Designing a minibinder for an ArsR/SmtB family transcription factor

A single tyrosine is the only aromatic residue at this site, a mostly helical surface where leucines and alanines mix with a few charged side chains. The target is a metalloregulator of the ArsR/SmtB transcription factor family, from Paracoccaceae. All structures and outcomes here come from computer predictions, and none is measured.

Target sequence: MTANVPSSAPQGAFDPSGQGEALGRAVALLRALGHEGRLEILCNLIGGERNVSDLTQAVGTSQPAVSQQLMRLRAEGLVKSRRQGKMILYSIAQSEVVQIVSALRDAYCPTENGAC

Starting binder, 88 residues: SRKEKKKKSLKKAIKIAEKAKKLAKRVLRANGVDEDDDDDDDDDDDDNGGFNPKELKTLAKDIKHTEKWIKLFKKRLKEIEEEEEEEG

Predicted complex (target, then binder):
Amino acid sequence: MTANVPSSAPQGAFDPSGQGEALGRAVALLRALGHEGRLEILCNLIGGERNVSDLTQAVGTSQPAVSQQLMRLRAEGLVKSRRQGKMILYSIAQSEVVQIVSALRDAYCPTENGAC
Amino acid sequence: SRKEKKKKSLKKAIKIAEKAKKLAKRVLRANGVDEDDDDDDDDDDDDNGGFNPKELKTLAKDIKHTEKWIKLFKKRLKEIEEEEEEEG
């Protein structure tokens, strides 16, 4: 009987689309924090929604590399996408992710603009 | 004030990181991995359907990286608090 299992994670803090996915999101978050390329993309999403072309210009790598990392971040629930006309706009899926990525950027780059 | 906003953000980031770390440790323990034990479970990865030992090692490594981030956040928080004391 598993009726007492629901206390394992605060599901509303990460993503309302999954009931037990908070645990998987925590793992994904820690993994992204150790991956420089994914962190760089997340840092560039702090300011709002961006499409793949804008992120590619900001990150300075190839568009296939950026697209691959975006797909992984979306699959892990750290990034979400929506369609606006013919563009796909990516954004950070949860405010908690924005807060931790902003804190990381502040710790590495004391300027608030993310110049590094 | 801007320093108050920065402090609130850092405190929330620490709480988020510590919570995520606790959840990740729960995954390790559920799979028989002890993060304090250096038992070598690096063997052939011909496992075909269960938990992948490499994935569990990566998770343990990510936990250690997150501990570094938590220390960094706490250090930055102290720096801001010291700036406030100098301002009055």

The binder has two helices joined by a long, acidic loop. On helix 1, Lys12, Ala13 and Ile16 cover target Glu96, Gln99 and Ile100, while Ala20, Leu23 and Val27 meet target Leu23, Ala26 and Leu30. Helix 2 lays Leu59, Asp62 and Thr66 along target Val27, Leu30 and Arg31. Its Trp69 and Phe73 share target Leu104, and Leu72 reaches the tyrosine, target Tyr108. Below, residues belong to the binder unless marked as the target's.

The variant with Lys12, Lys21 and Leu59 all changed to Arg is compared with the starting design, and its predicted binding is worse. Lys12 originally rests on target Gln99, Lys21 grazes target Leu30, and Leu59 covers target Val27. The variant cannot be placed reliably. A charge facing valine is a plausible problem, though the three replacements cannot be separated.

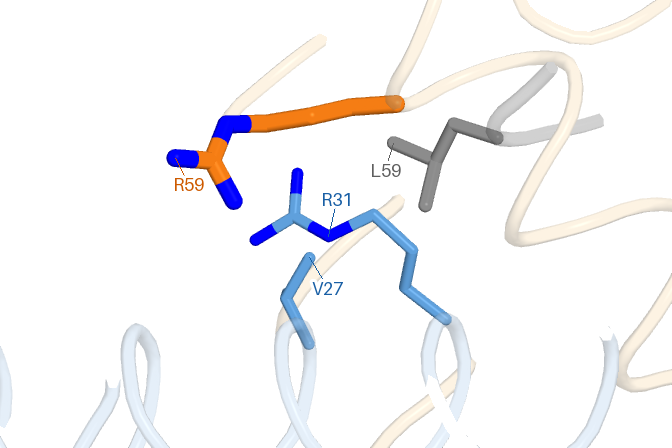
Leu59 to Arg near target Val27 and Arg31, with the old side chain gray, the new one orange and target residues blue. Only one of the repeated predictions is pictured each time, with dashes for its possible hydrogen bonds; the text counts only contacts that most of the models share.

Flag on Ala17 to Ser, Arg26 to Lys and Leu59 to Ile: a predicted affinity loss. Ala17 lightly touches target Ile100, Arg26 has no regular partner, and the variant's binding geometry is uncertain. Isoleucine keeps position 59 hydrophobic but branches nearer the backbone, which may fit target Val27 less well. The polar serine could equally be responsible.

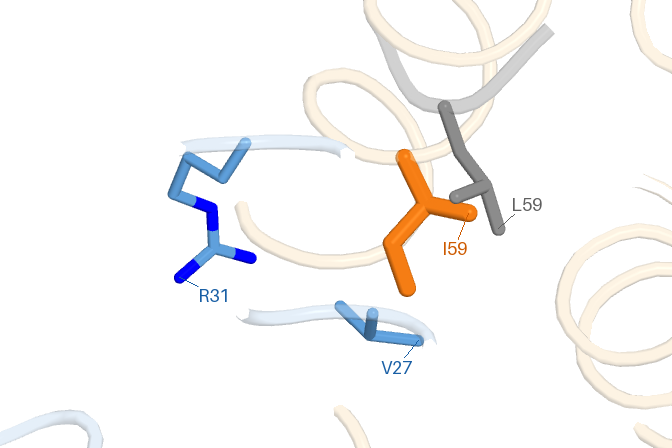
Leu59 to Ile beside target Val27 and Arg31.

Lys12 to Pro, Ala13 to Phe and Arg26 to Lys are expected to leave the binder far less able to bind. No dependable complex emerges. Proline tends to disrupt a helix, and phenylalanine probably needs more room than Ala13 has against target Ile100.

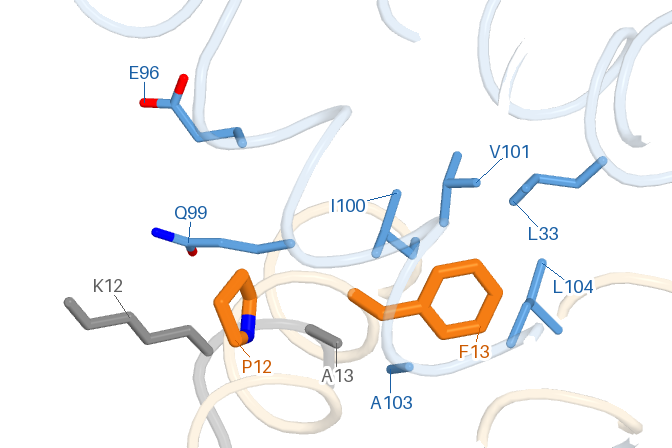
Ala13 to Phe and Lys12 to Pro, laid onto the earlier pose near target Gln99 and Ile100.

Arg26 to Ile is weighed against the starting design, and its modelled binding is better. Neither side chain holds a steady target contact at this stage, so direct contacts do not explain the gain. The binder does shift on the target, perhaps settling more comfortably without the long, charged arginine. This becomes the best design so far, and Ile26 carries forward.

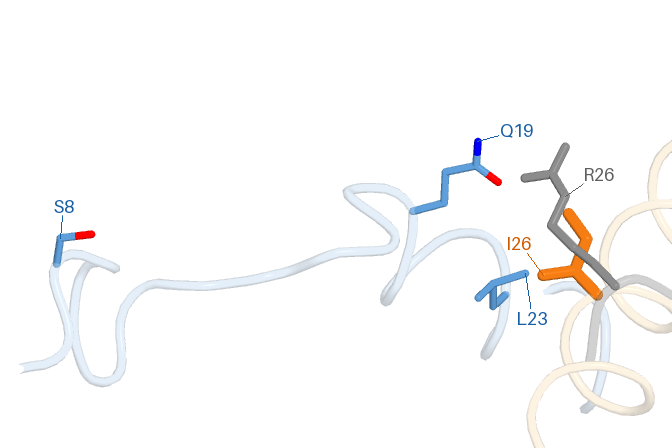
Arg26 to Ile with target Ser8, Gln19 and Leu23.

Flag on Ala13 to Ser: a large predicted affinity loss. Alanine's methyl group sits against target Ile100, and with serine the binder finds no reliable position. This single replacement adds only a hydroxyl, which suggests that the spot has little tolerance for a polar group. Burying one costs its hydrogen bonds to water, and an isoleucine side chain offers none in return.

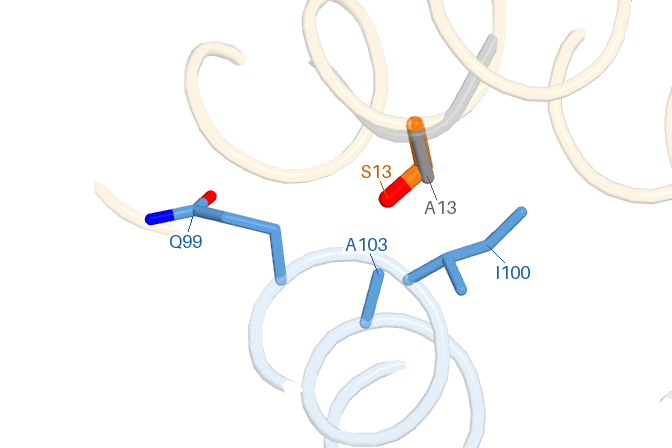
Ala13 to Ser among target Gln99, Ile100 and Ala103.

Asp62 to Arg is predicted to leave the binder less able to bind. Asp62, on helix 2, lies against target Leu30 and Arg31, while the new arginine's contacts cannot be assigned with confidence. Reversing the charge puts two arginines close together, so repulsion is a reasonable inference, as is crowding.

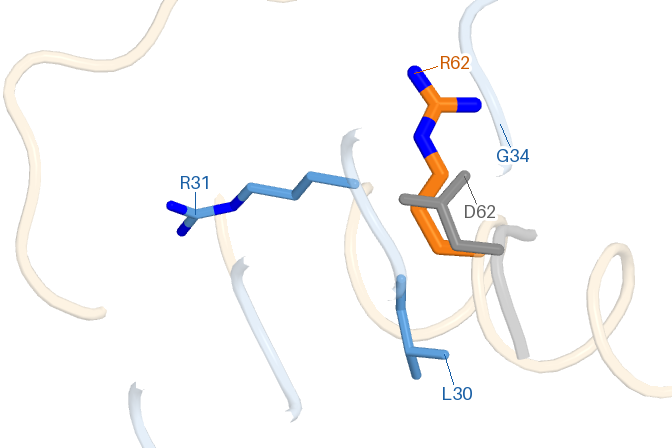
Asp62 to Arg next to target Leu30, Arg31 and Gly34.

Set against the best design so far, Glu85 to Ala has about the same computed binding. This position lies at the far end of helix 2, where neither residue engages the target. The replacement is not kept.

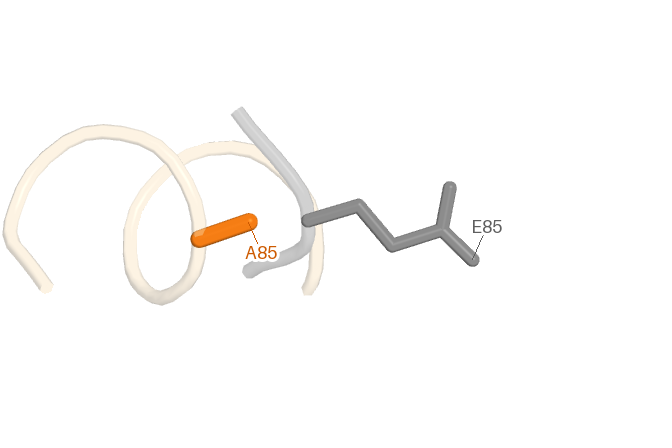
Glu85 to Ala, with no target residue close enough to draw.

Flag on Lys6 to Arg, Ser9 to Asn and Glu81 to Lys: little predicted change in affinity. Arg6 begins to brush target Asp106, while Asn9 gives up serine's faint contacts with target Gln99, Ala103 and Asp106. Position 81 stays out of the interface, and the loop's Phe51 comes to rest on target Val27. These small changes may cancel out, and none is retained.

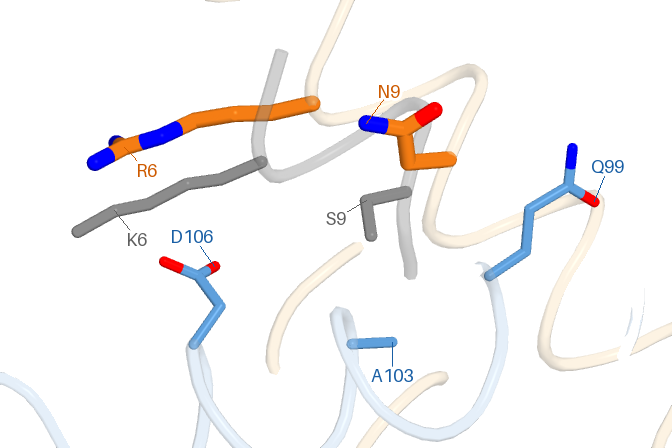
Ser9 to Asn and Lys6 to Arg near target Gln99, Ala103 and Asp106.

Ser9 to Phe, His65 to Lys and Phe73 to Trp are expected to weaken binding greatly. Beforehand, Ser9 skims the target, His65 leans on target Gly34, and Phe73 fits against target Ile100, Ala103 and Leu104. Afterward there is no trustworthy placement. Enlarging two residues that face the same target helix may prevent a close approach, although the lysine could also contribute.

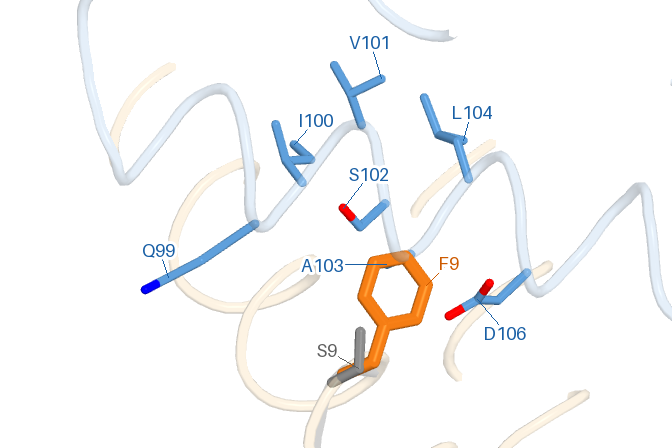
Ser9 to Phe, laid onto the earlier pose near target Gln99, Ala103 and Asp106.

The variant with Arg2 to Ala, Ile16 to Val and Leu23 to Phe is judged worse in predicted binding. Alanine cannot keep Arg2's salt bridge to target Glu112, and valine offers less surface than Ile16 to target Glu96 and Gln99. Phenylalanine may be awkward where leucine meets target Ala22, Leu23 and Ala26. With the new arrangement uncertain, any of these could matter.

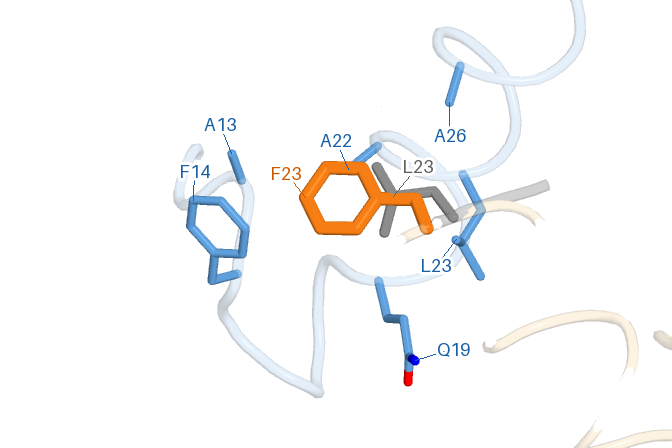
Binder Leu23 to Phe facing target Ala22, Leu23 and Ala26.

Flag on Leu10 to Tyr, Lys12 to Asn and Thr58 to Ile: a large predicted affinity gain. Leu10 has no lasting contact, whereas Tyr10 lies across target Ala103 and Ala107 and hydrogen bonds to the latter's backbone. Small alanines plausibly let the ring come close. Asn12 turns a glancing contact with target Gln99 into a hydrogen bond, a natural pairing of two amides. Position 58 stays unengaged, and Trp69 loses its hydrogen bond to the backbone of target Leu33. The helix 1 replacements look the likelier contributors, but neither is isolated. All three join Ile26 in the best design so far.

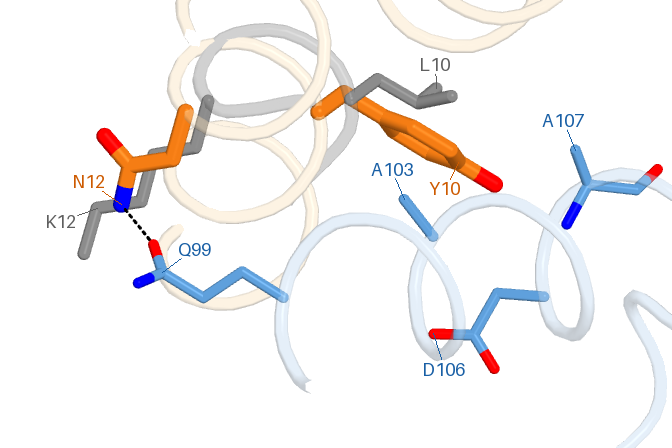
Leu10 to Tyr and Lys12 to Asn with target Gln99, Ala103, Asp106 and Ala107.

Asp46 to Glu is predicted to leave the binder about as able to bind as before. It lengthens a loop side chain while preserving its charge, and neither version has a consistent target partner. Asp46 stays.

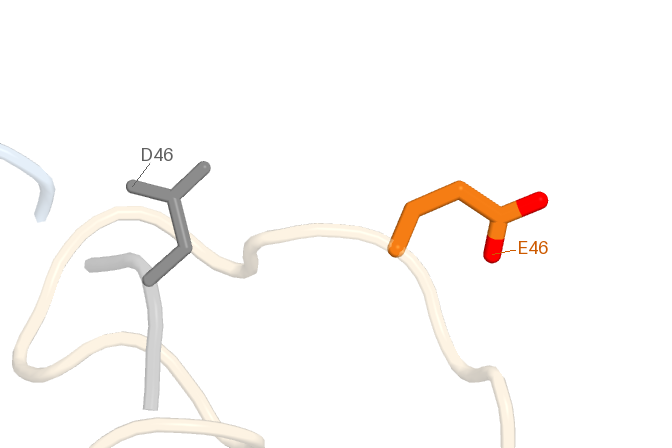
Asp46 to Glu, with the old binder laid onto the new pose and no target residue nearby.

Ala13 to Tyr, Ile16 to Arg and Asp47 to Gln are compared with the best design so far, and modelled binding is far worse. Ala13 now lightly touches target Gln99, Ile100 and Ala103, Ile16 rests on target Glu96 and Gln99, and Asp47 is unengaged. The variant has no convincing placement. Arginine could in principle pair with target Glu96, but a tyrosine at position 13 may hold the helices apart.

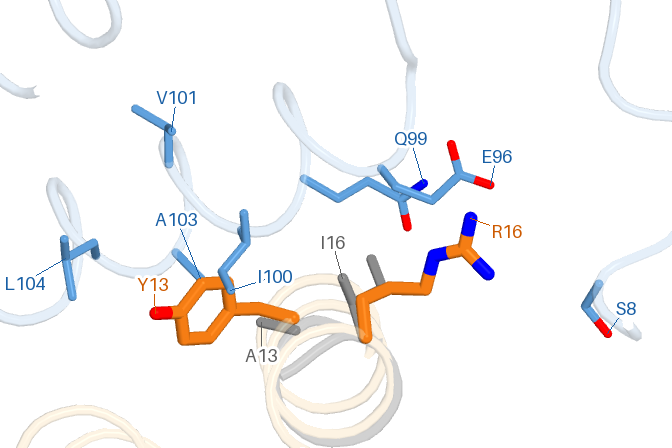
Ile16 to Arg and Ala13 to Tyr, laid onto the earlier pose near target Glu96, Gln99 and Ile100.

Flag on Asp47 to Glu: essentially no change in computed affinity. Neither acid makes a stable contact from this loop position, so the extra methylene seems to have nothing to act on. It is not carried forward.

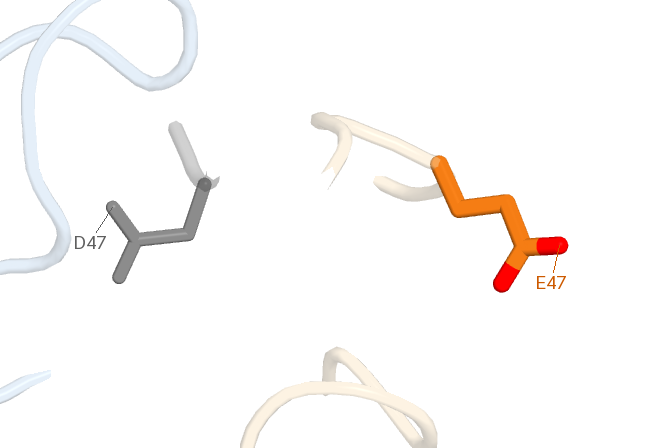
Asp47 to Glu, with the old binder overlaid on the new pose and no target residue in range.

Ala13 to Val, Ala20 to Phe and Phe51 to Tyr are expected to leave the binder much less able to bind. Yet each gains contacts. Val13 presses on target Gln99, Ile100 and Ala103, and Tyr51 reaches target Val27. Where Ala20 meets target Ala26 and Leu30, Phe20 meets target Ala26, Leu29, Glu96 and Ile100. Meanwhile Tyr10 loses its packing on target Ala107, and Phe73 on target Ile100. The added bulk on helix 1 may act as a wedge, making local contacts at the expense of the wider fit.

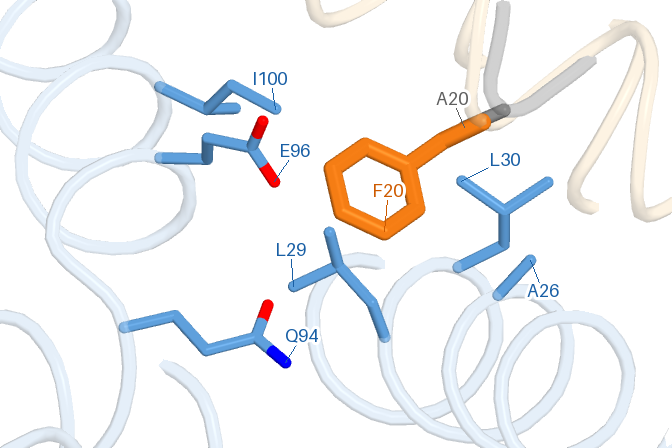
Ala20 to Phe near target Ala26, Leu29, Leu30 and Ile100, with the old binder laid onto the new pose.

The variant with Lys6 to Leu, Lys21 to Phe and Trp69 to Ile comes out worse in predicted binding. Positions 6 and 21 only graze the target before and after. Ile69 keeps tryptophan's contacts with target Leu33 and Leu104 but does not reach target Tyr108, so the broad ring may be missed. His65 gains a hydrogen bond to the backbone of target Leu33. However, Ile26 loses the packing it has by now acquired on target Leu23, and binder Val27 loses its own on target Val27.

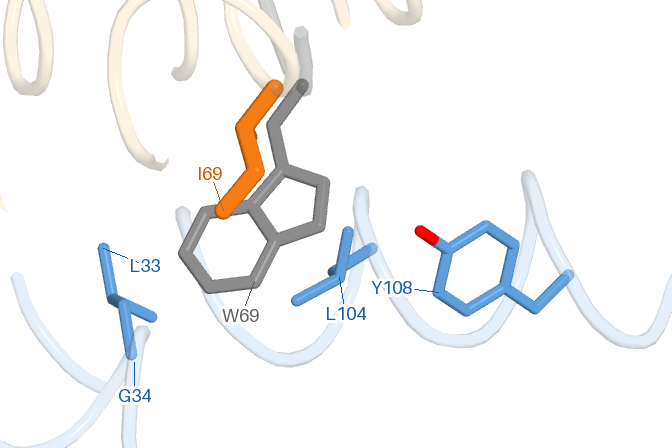
Trp69 to Ile among target Leu33, Gly34, Leu104 and Tyr108.

Flag on Asp47 to Ser, Glu55 to Ala and Leu59 to Gly: a large loss of predicted affinity. Position 47 remains unengaged, Ala55 drops a faint contact with target Arg31, and Gly59 has no side chain to cover target Val27. Glycine also tends to destabilize helices, making it the leading suspect of the three.

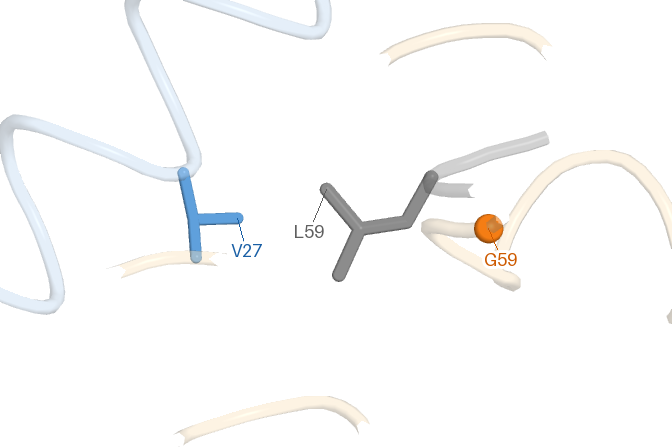
Leu59 to Gly opposite target Val27.

Asp47 to Leu is expected to leave binding about where it is. Even a hydrophobic side chain finds no steady partner from this loop position. Binder Val27 loses its packing on target Val27 with no evident cost, and the variant is set aside.

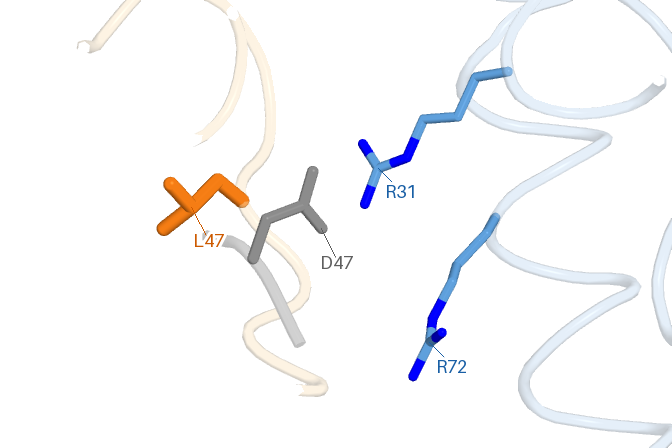
Asp47 to Leu with target Arg31 and Arg72.

Lys6 to Arg, Phe51 to Tyr and Thr66 to Val are weighed against the best design so far, and predicted binding is better. Where Lys6 only brushes target Pro110, Arg6 forms a salt bridge with target Asp106, which Tyr10 now also touches and hydrogen bonds to. Tyr51 adds a loop contact with target Val27. Val66 stays on target Leu30, trading threonine's hydroxyl for a methyl that should suit leucine, while Ala20 loses its packing on target Ala26 and Leu30. Arg6 and Tyr51 both appear in earlier variants that bring no gain, so their value may depend on context, and Val66 is never tried alone. All three are kept.

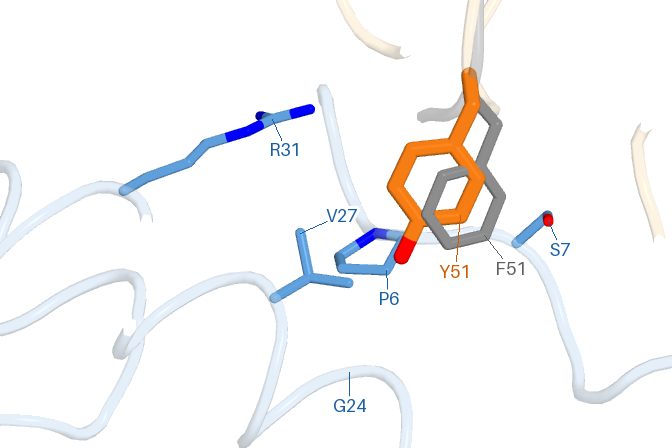
Phe51 to Tyr near target Gly24, Val27 and Arg31, with the old binder laid onto the new pose.

That variant is the best overall, with a confidently modelled interface and far better predicted binding than the start. It carries Arg6, Tyr10, Asn12, Ile26, Tyr51, Ile58 and Val66.

Final binder: SRKEKRKKSYKNAIKIAEKAKKLAKIVLRANGVDEDDDDDDDDDDDDNGGYNPKELKILAKDIKHVEKWIKLFKKRLKEIEEEEEEEG

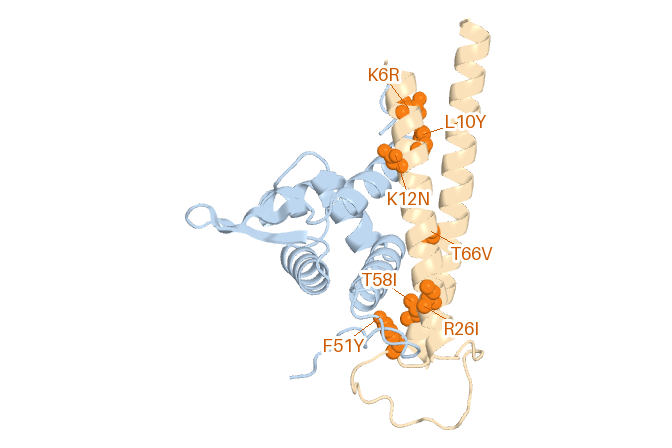
The final complex, with the target pale blue, the binder pale orange and side chains that differ from the start as orange spheres.

For this target, the predictions favor a hydrophobic face with polar partners at its edge. Trp69, Phe73 and Leu72 supply large nonpolar side chains for target Leu33, Ile100, Leu104 and Tyr108. Leu23, Ile26, Val27, Tyr51, Leu59 and Val66 cover the target helix from Ala22 to Leu30, and Ile16 rests on target Glu96 and Gln99. Around them, the favored design has Tyr10 combining ring packing with hydrogen bonds at target Asp106 and Ala107, Arg76 bonding to the backbone of target Ala107, and Asn12 pairing with target Gln99. Arg2 and Arg6 match the charges of target Glu112 and Asp106.

The predictions also favor alanine at position 13, where serine alone is very costly and every variant with a larger residue fares far worse, and they prefer aspartate to arginine at position 62. On the weaker evidence of combined replacements, they discourage replacing Leu59 or Ile16, shrinking Trp69, enlarging positions 9, 20, 23 or 73, and putting proline or glycine into the contacting helices. The replacements tried alone at positions 46, 47 and 85 make little difference to predicted binding.